# Side-chain changes in a minibinder against a LeuA domain

A phenylalanine on an exposed β-strand marked the middle of the binding site. It belonged to the target, a Nocardia protein containing the allosteric (dimerisation) domain of 2-isopropylmalate synthase, LeuA. All structures and binding outcomes described here were computed, and none was measured.

Target sequence: MTFLALDPHAFVSAAPRTLRAESAGMSPAEFYDRYCQDSGPVRLSDWVAVGGRAAAYTATLEFADRLRTVATIGSPVAALTSALYEEGFPVEILQFHQRRTSEGTATFVQCEVNGKRGWGAALADDSAESSARAMISGINRLGS

Starting binder, 71 residues: NLPIPPEGEISLQRTDSGVWAVAQLRKDDEGREYVELMVVDIETGEERVLAKLTKEQGREFADALDDVLDL

Structure prediction before any mutation:
């Protein structure tokens, strides 16, 4: 779900104060281009909620020359963070904000990798997917 | 790591005190919404509730923080 929402102001206005200040003057399209990056050193290529179980997920992380599948029951963000650390992306999450909007669940994550800080954001119907995509966007923004 | 599964209306901030500072919108047994302020130990994930605020009290607290910070 990388396309702009039908009401892009709902997503942008859900951002926390610090991010809104940093992004002041951006159009919704500029905001998406800046903070919802799908390209970079890590790509989340698949996200699948496993039927029949609450909070069971599988996800595929793509790196330059390999894939890593992560399966979890419970906290997919924790599982992805651990997998990213093992793959050489020692991400620390400094802030995490999640809000429901008319267009889906908006997530905004402030990440730090190797002393550099930046925000990643995502909008998705599933809250766990939204969280995962926001984290990956933050990592990619910091690595590009 | 984030020890709390992300859901709905939540904000977490990592602090220098070894905890996440957390604000979360929750519902009581009657379905009434309230704000729960809590800390979560970064290493263990253990949670400690600091306060439960009505939505109005939560908004008033945010204003109070702004006043303290934006003199």
């Amino acid at each position: 779900m990388t396309f702009l929402a039908l009401d892009p102001h709902a997503f942008v206005s859900a951002a926390p104060r610090t991010l809104r200040a940093e992004s002041a003057g951006m159009s919704p399209a500029e905001f998406y281009d800046r903070y919802c990056q799908d390209s970079g050193p890590v790509r989340l290529s698949d996200w699948v909620a496993v039927g029949g179980r609450a909070a069971a997920y599988t996800a595929t992380l793509e790196f330059a020359d390999r894939l890593r599948t992560v399966a979890t029951i419970g906290s997919p963000v924790a599982a992805l963070t651990s997998a990213l650390y093992e793959e050489g992306f020692p991400v620390e999450i400094l802030q995490f904000h999640q809000r429901r909007t008319s267009e889906g669940t908006a997530t905004f994550v402030q990440c730090e990798v190797n002393g550099k800080r930046g925000w990643g954001a995502a909008l998705a119907d599933d809250s766990a997917e939204s969280s995962a995509r926001a984290m990956i966007s933050g990592i990619n923004r910091l690595g590009s | 790591n984030l020890p709390i599964p992300p859901e709905g209306e939540i904000s977490l901030q990592r602090t220098d005190s070894g905890v996440w500072a957390v604000a979360q919108l929750r519902k009581d047994d009657e379905g009434r919404e309230y704000v729960e302020l809590m800390v979560v130990d970064i290493e263990t994930g253990e949670e400690r509730v600091l306060a439960k605020l009505t939505k109005e009290q939560g908004r008033e607290f945010a204003d109070a923080l702004d006043d303290v910070l934006d003199l």

The binder's first strand lay alongside the target's, with binder Ile10, Leu12 and Arg14 forming backbone hydrogen bonds to target Gln98, Phe96 and Leu94, respectively. The binder's N-terminal loop also rested against Phe96. Each round made substitutions in the best design so far, called the baseline.

Round 1. The Asn1Val/Leu12Pro variant's predicted grip on the target was far looser than before, and it was dropped. Binder Leu12 had packed against target Phe96 and paired with its backbone, while Asn1 had only grazed the target. The variant could not be placed reliably. Proline lacks the amide hydrogen needed for strand pairing, making it the likelier culprit.

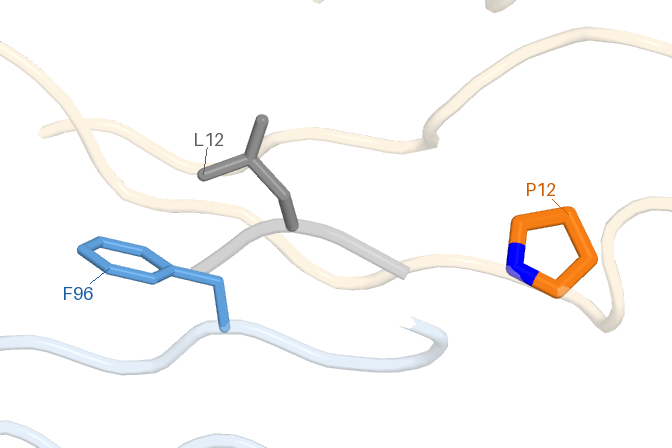
Leu12Pro laid onto the earlier pose, with the old side chain in gray, the new one in orange and target Phe96 in blue. These views use one predicted model apiece and draw its polar contacts as dashes; only those that persist from model to model count as bonds in the text.

Round 2. Asn1Gln left the binder about as sticky in the model, so the baseline stayed. Both amides, at the tip of the binder's loop, merely brushed target Ala78 and Ser82, and the extra length apparently offered little.

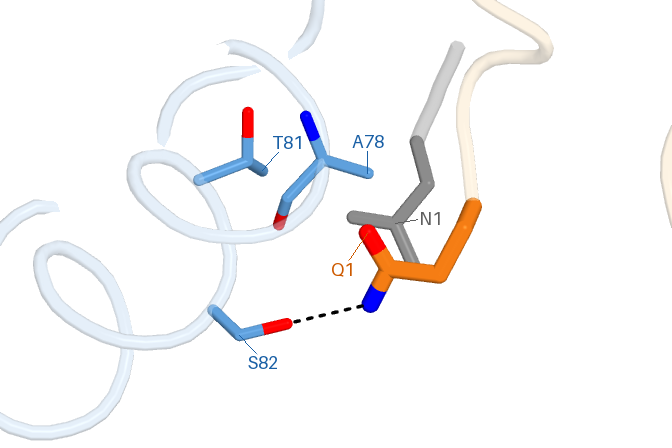
Asn1Gln with target Ala78, Thr81 and Ser82.

Round 3. For Pro5Asn/Ile10Val, predicted binding improved, and the pair became the baseline. In the binder's loop, Pro5 had skimmed target Gly74, whereas Asn5 settled against Ser75 and Pro76. Binder Val10 kept the contacts with target Phe96 and Gln98 and added a backbone hydrogen bond to Arg99, while binder Trp20 gained packing against target Leu94. Either substitution could have supplied the benefit.

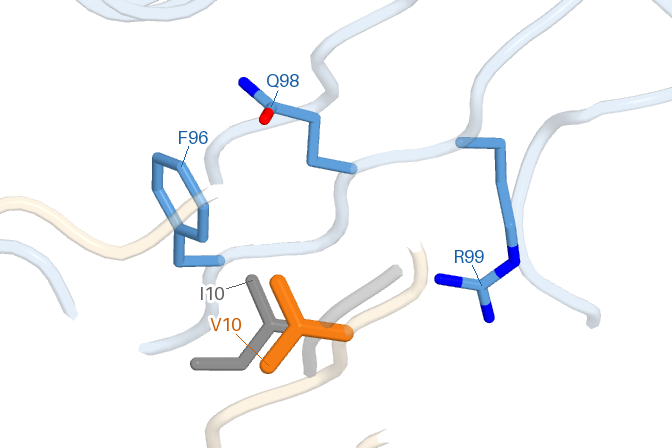
Ile10Val with target Phe96, Gln98 and Arg99.

Round 4. Computationally, the binder carrying Asn1Val/Gly8Asp bound less well than the baseline and was set aside. Position 1 traded packing against target Thr81 for a faint touch on Ala78. Further along the loop, Asp8 lost glycine's backbone hydrogen bond to target Gln98, and binder Pro6 came off target Phe96. Glycine may have allowed a bend that aspartate resisted, though this pair could not separate the effects.

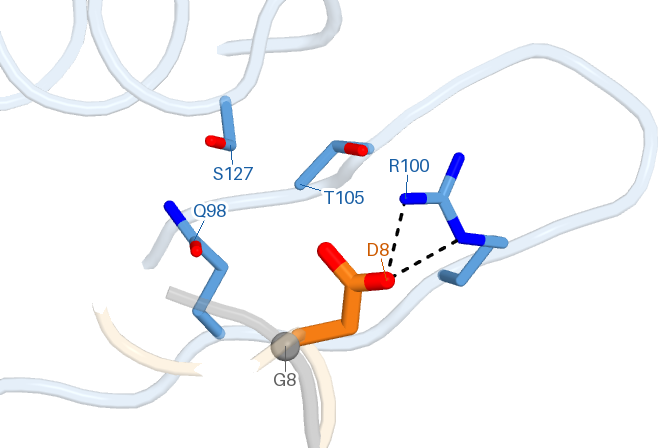
Gly8Asp with target Gln98, Arg100, Thr105 and Ser127.

Round 5. The Val10Asn variant's modelled grip was looser, so valine stayed. Asn10 still touched target Phe96 and added a hydrogen bond to Gln98, but lost the one to Arg99. Binder Pro6, Gly8 and Ser11 also lost contacts, although Ile4 gained some. Asparagine is polar and favors strands less than valine does, which may have unsettled this stretch.

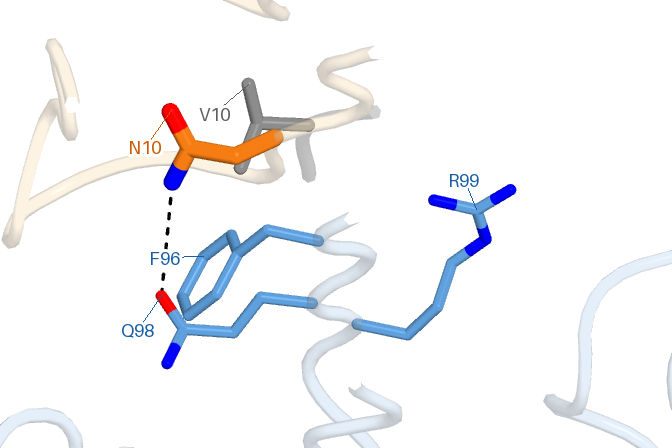
Val10Asn with target Phe96, Gln98 and Arg99.

Round 6. Leu2Glu/Pro3Gln was predicted to make the binder less sticky and was not kept. Binder Leu2 had rested against target Ile93, whereas Glu2 hydrogen-bonded to that residue's backbone and leaned on Thr81. Position 3 had no lasting contact in either form. Placing a charge by a hydrophobic patch, or losing proline's stiffness, could have outweighed the new bond.

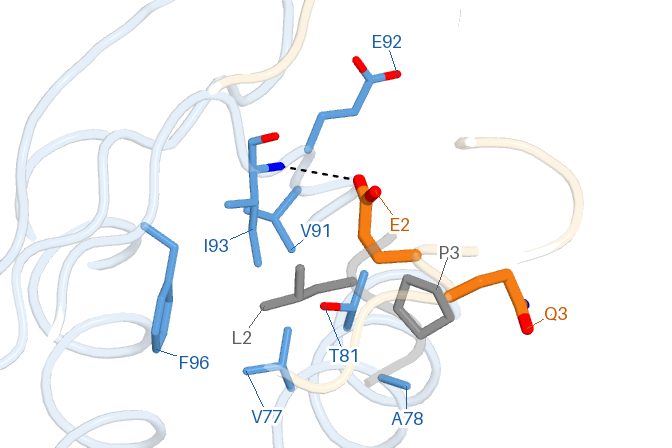
Leu2Glu/Pro3Gln with target residues including Val77, Thr81, Ile93 and Phe96.

Round 7. For Leu12Ile/Arg14Met, predicted binding deteriorated sharply, and the baseline held. Both strand positions kept their backbone pairing and packing, 12 with target Phe96 and 14 with target Leu94, so the contacts did not explain the drop. Altered branching at 12 and the lost positive charge at 14 were both possible causes.

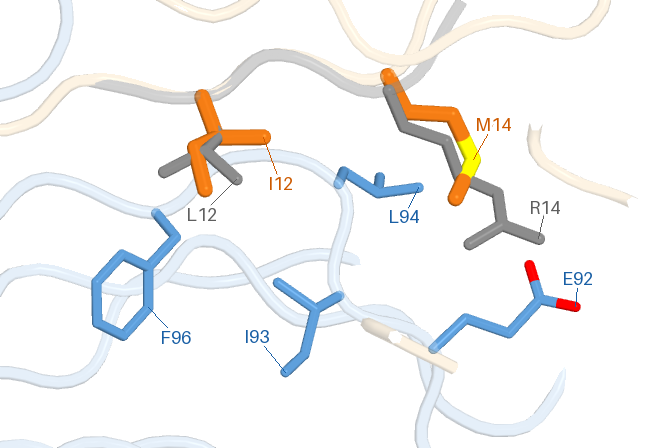
Leu12Ile/Arg14Met with target Glu92, Ile93, Leu94 and Phe96.

Round 8. In the calculations, the binder carrying Glu9Leu bound much less favorably than the baseline and was discarded. On the binder's first strand, Glu9 had lain against target Arg99 and hydrogen-bonded to the backbone of Arg100. Leucine preserved the packing but had no polar group for that bond. Binder Val10 also lost its backbone hydrogen bond to target Arg99.

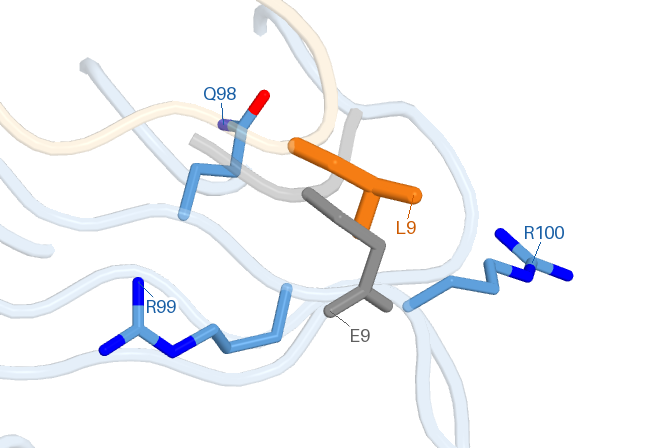
Glu9Leu with target Gln98, Arg99 and Arg100.

Round 9. The Glu9Val variant's computed grip was about the same as before, leaving the baseline in place. Valine only grazed target Gln98, Arg99 and Arg100. Since it too lacked the Arg100 hydrogen bond, that loss alone could not explain leucine's result. Perhaps valine's preference for strands compensated, or leucine's disturbance of the neighboring backbone bond mattered more.

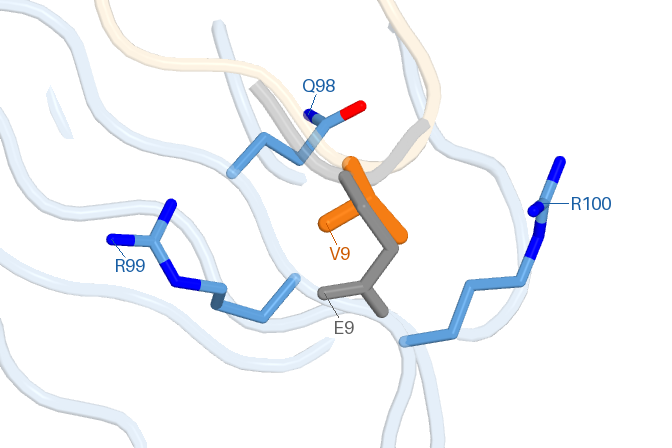
Glu9Val with target Gln98, Arg99 and Arg100.

Round 10. Glu9Asn/Val10Ile rendered the modelled binder stickier, and both substitutions were carried forward. Asn9 reproduced glutamate's contacts with target Arg99 and Arg100 using a shorter, neutral side chain. Ile10, the starting residue, kept the backbone bonds to target Gln98 and Arg99 but lacked valine's packing against Phe96. The contacts gave no clear reason for the gain, and neither change could be credited alone.

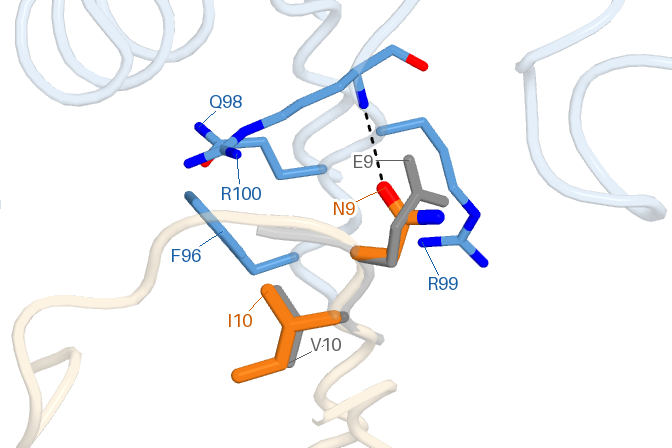
Glu9Asn/Val10Ile with target Phe96, Gln98, Arg99 and Arg100.

Round 11. For Gly8Gln/Leu12His, binding was expected to weaken, and the pair was dropped. Gln8 lost the backbone hydrogen bond to target Gln98, while the more polar His12 retained leucine's contacts with target Phe96. Binder Asn5 and Trp20 slipped off target Ser75 and Leu94, respectively, although binder Ile4 reached target Gly74. Either substitution might have shifted the fit.

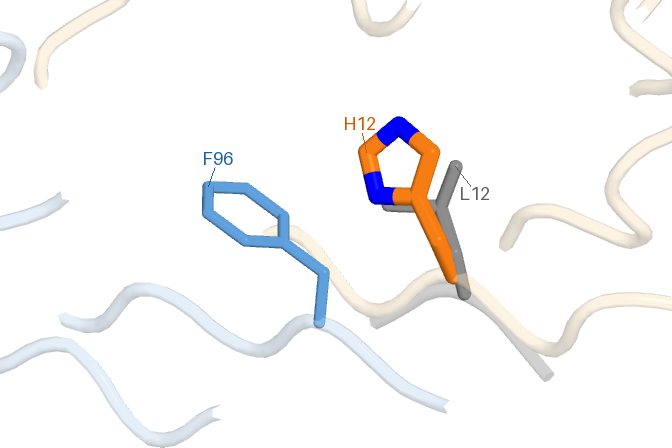
Leu12His with target Phe96.

Round 12. Computationally, the binder carrying Gly8Asp alone bound less well than the baseline, so glycine stayed. The backbone hydrogen bond to target Gln98 disappeared again, and renewed packing of binder Ile10 against target Phe96 did not make up for it. This isolated change supported the idea that the loop needed glycine's backbone freedom to make the bond.

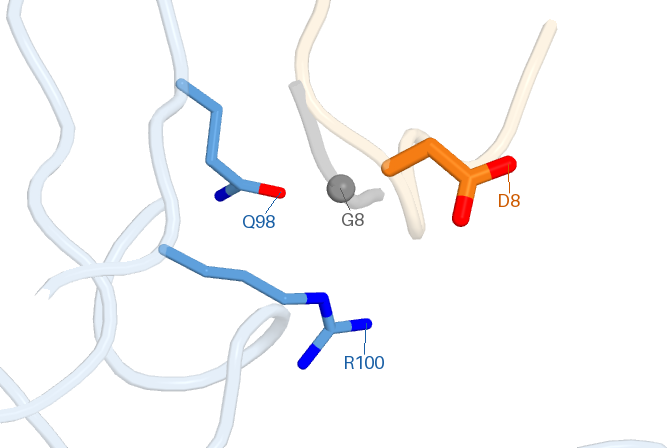
Gly8Asp with target Gln98 and Arg100.

Round 13. The Asn1Ser/Ile4Met variant's predicted grip was scarcely different, and it was not adopted. Ser1 packed against target Thr81, which asparagine had only brushed in this baseline. Met4, like isoleucine, just skimmed target Ser75. Both loop side chains seemed peripheral to the interface.

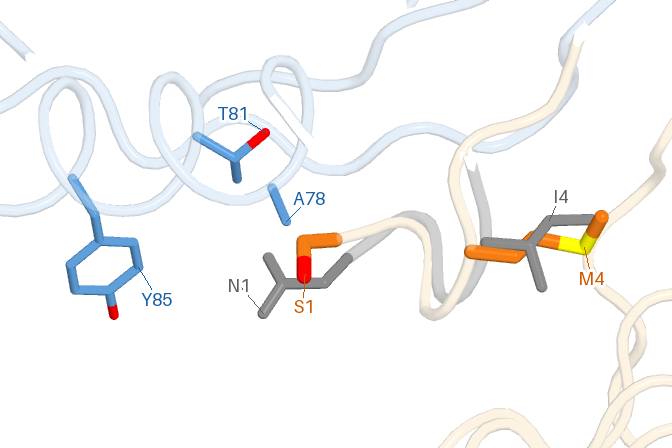
Asn1Ser/Ile4Met with target Ala78, Thr81 and Tyr85.

Round 14. Leu12Met made the binder neither noticeably more nor less sticky in the model, and leucine stayed. Methionine preserved the backbone pairing and packing with target Phe96, which binder Ile10 also touched again. A flexible hydrophobic chain appeared to be a fair substitute beside the aromatic ring.

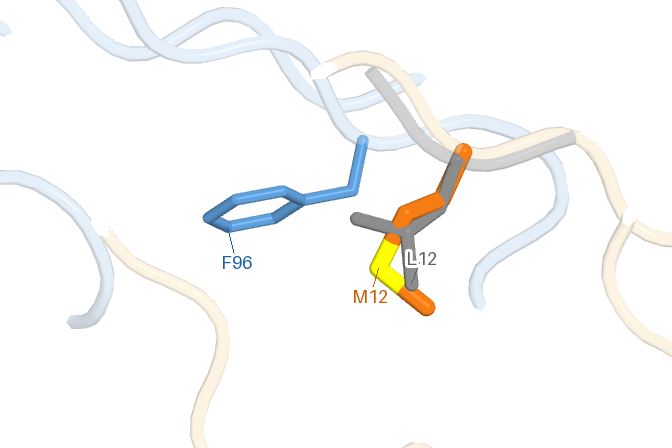
Leu12Met with target Phe96.

Round 15. For Gln13Val, predicted binding improved, giving a new baseline. Both side chains lay against target Gln95, and binder Ile4 gained a backbone hydrogen bond to target Ser75. Valine branches close to the backbone and favors an extended shape, so it may have steadied the strand between binder Leu12 and Arg14.

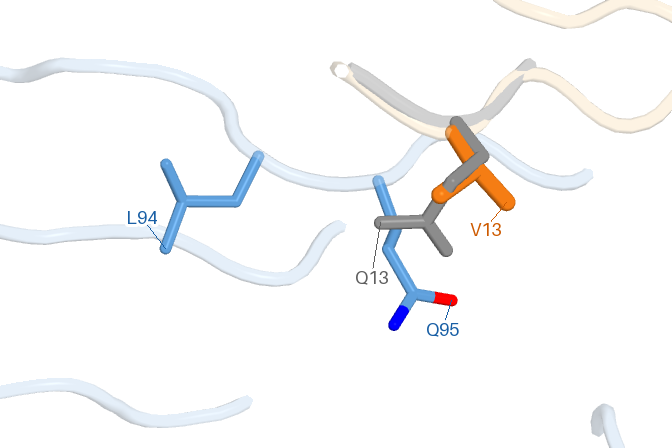
Gln13Val with target Leu94 and Gln95.

Round 16. In the calculations, the binder carrying Leu69Ala bound more favorably than the baseline and replaced it. This position in the binder's helix made no persistent target contact before or after, and binder Asn9 lost its packing against target Arg99. The contacts did not explain the gain, which may have arisen within the binder's own fold.

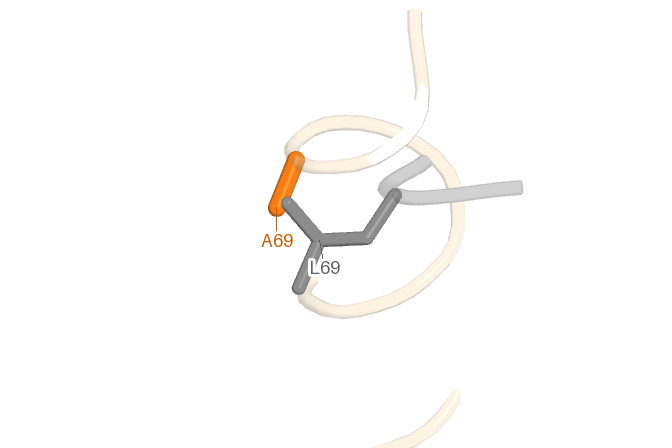
Leu69Ala, with no target residue near enough to be drawn.

The best design overall came from round 16 and was predicted to bind far better than the start. It carried Pro5Asn/Glu9Asn/Gln13Val/Leu69Ala, with position 10 back at isoleucine.

Final sequence: NLPINPEGNISLVRTDSGVWAVAQLRKDDEGREYVELMVVDIETGEERVLAKLTKEQGREFADALDDVADL

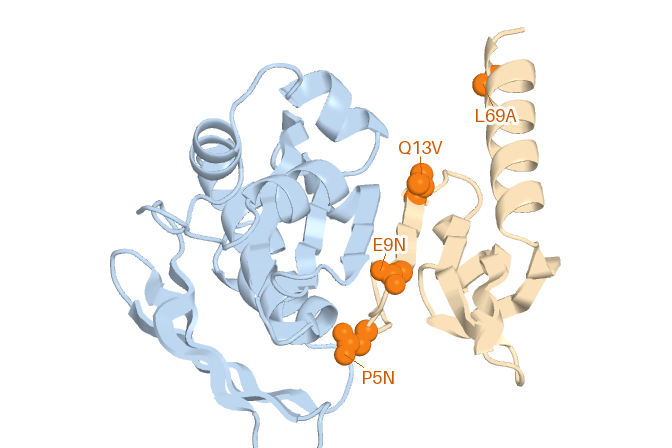
The final complex, with the target in pale blue, the binder in pale orange and side chains that differ from the start as orange spheres.

Against this target, the predictions favored a binder strand whose positions 10, 12 and 14 paired with target Gln98, Phe96 and Leu94. The preferred side chains were isoleucine or valine at 10, leucine or methionine at 12, and valine at 13. Arginine remained at 14 and formed a salt bridge with target Glu92 in the final model. Around this core, binder Ser11 hydrogen-bonded to target His97 and Arg99, binder Trp20 covered target Ile93 and Leu94, and binder Asp66 formed a salt bridge with target Arg17.

Leading into the strand, the predictions favored glycine at binder position 8. They also supported hydrophobic leucine at 2 and asparagine at 5 and 9, though only through paired substitutions. Away from the interface, alanine was preferred to leucine at 69. The computed results argued against replacing Gly8, placing leucine at 9 or asparagine at 10, and the Leu12Ile/Arg14Met pair, and they suggested keeping proline out of the paired strand.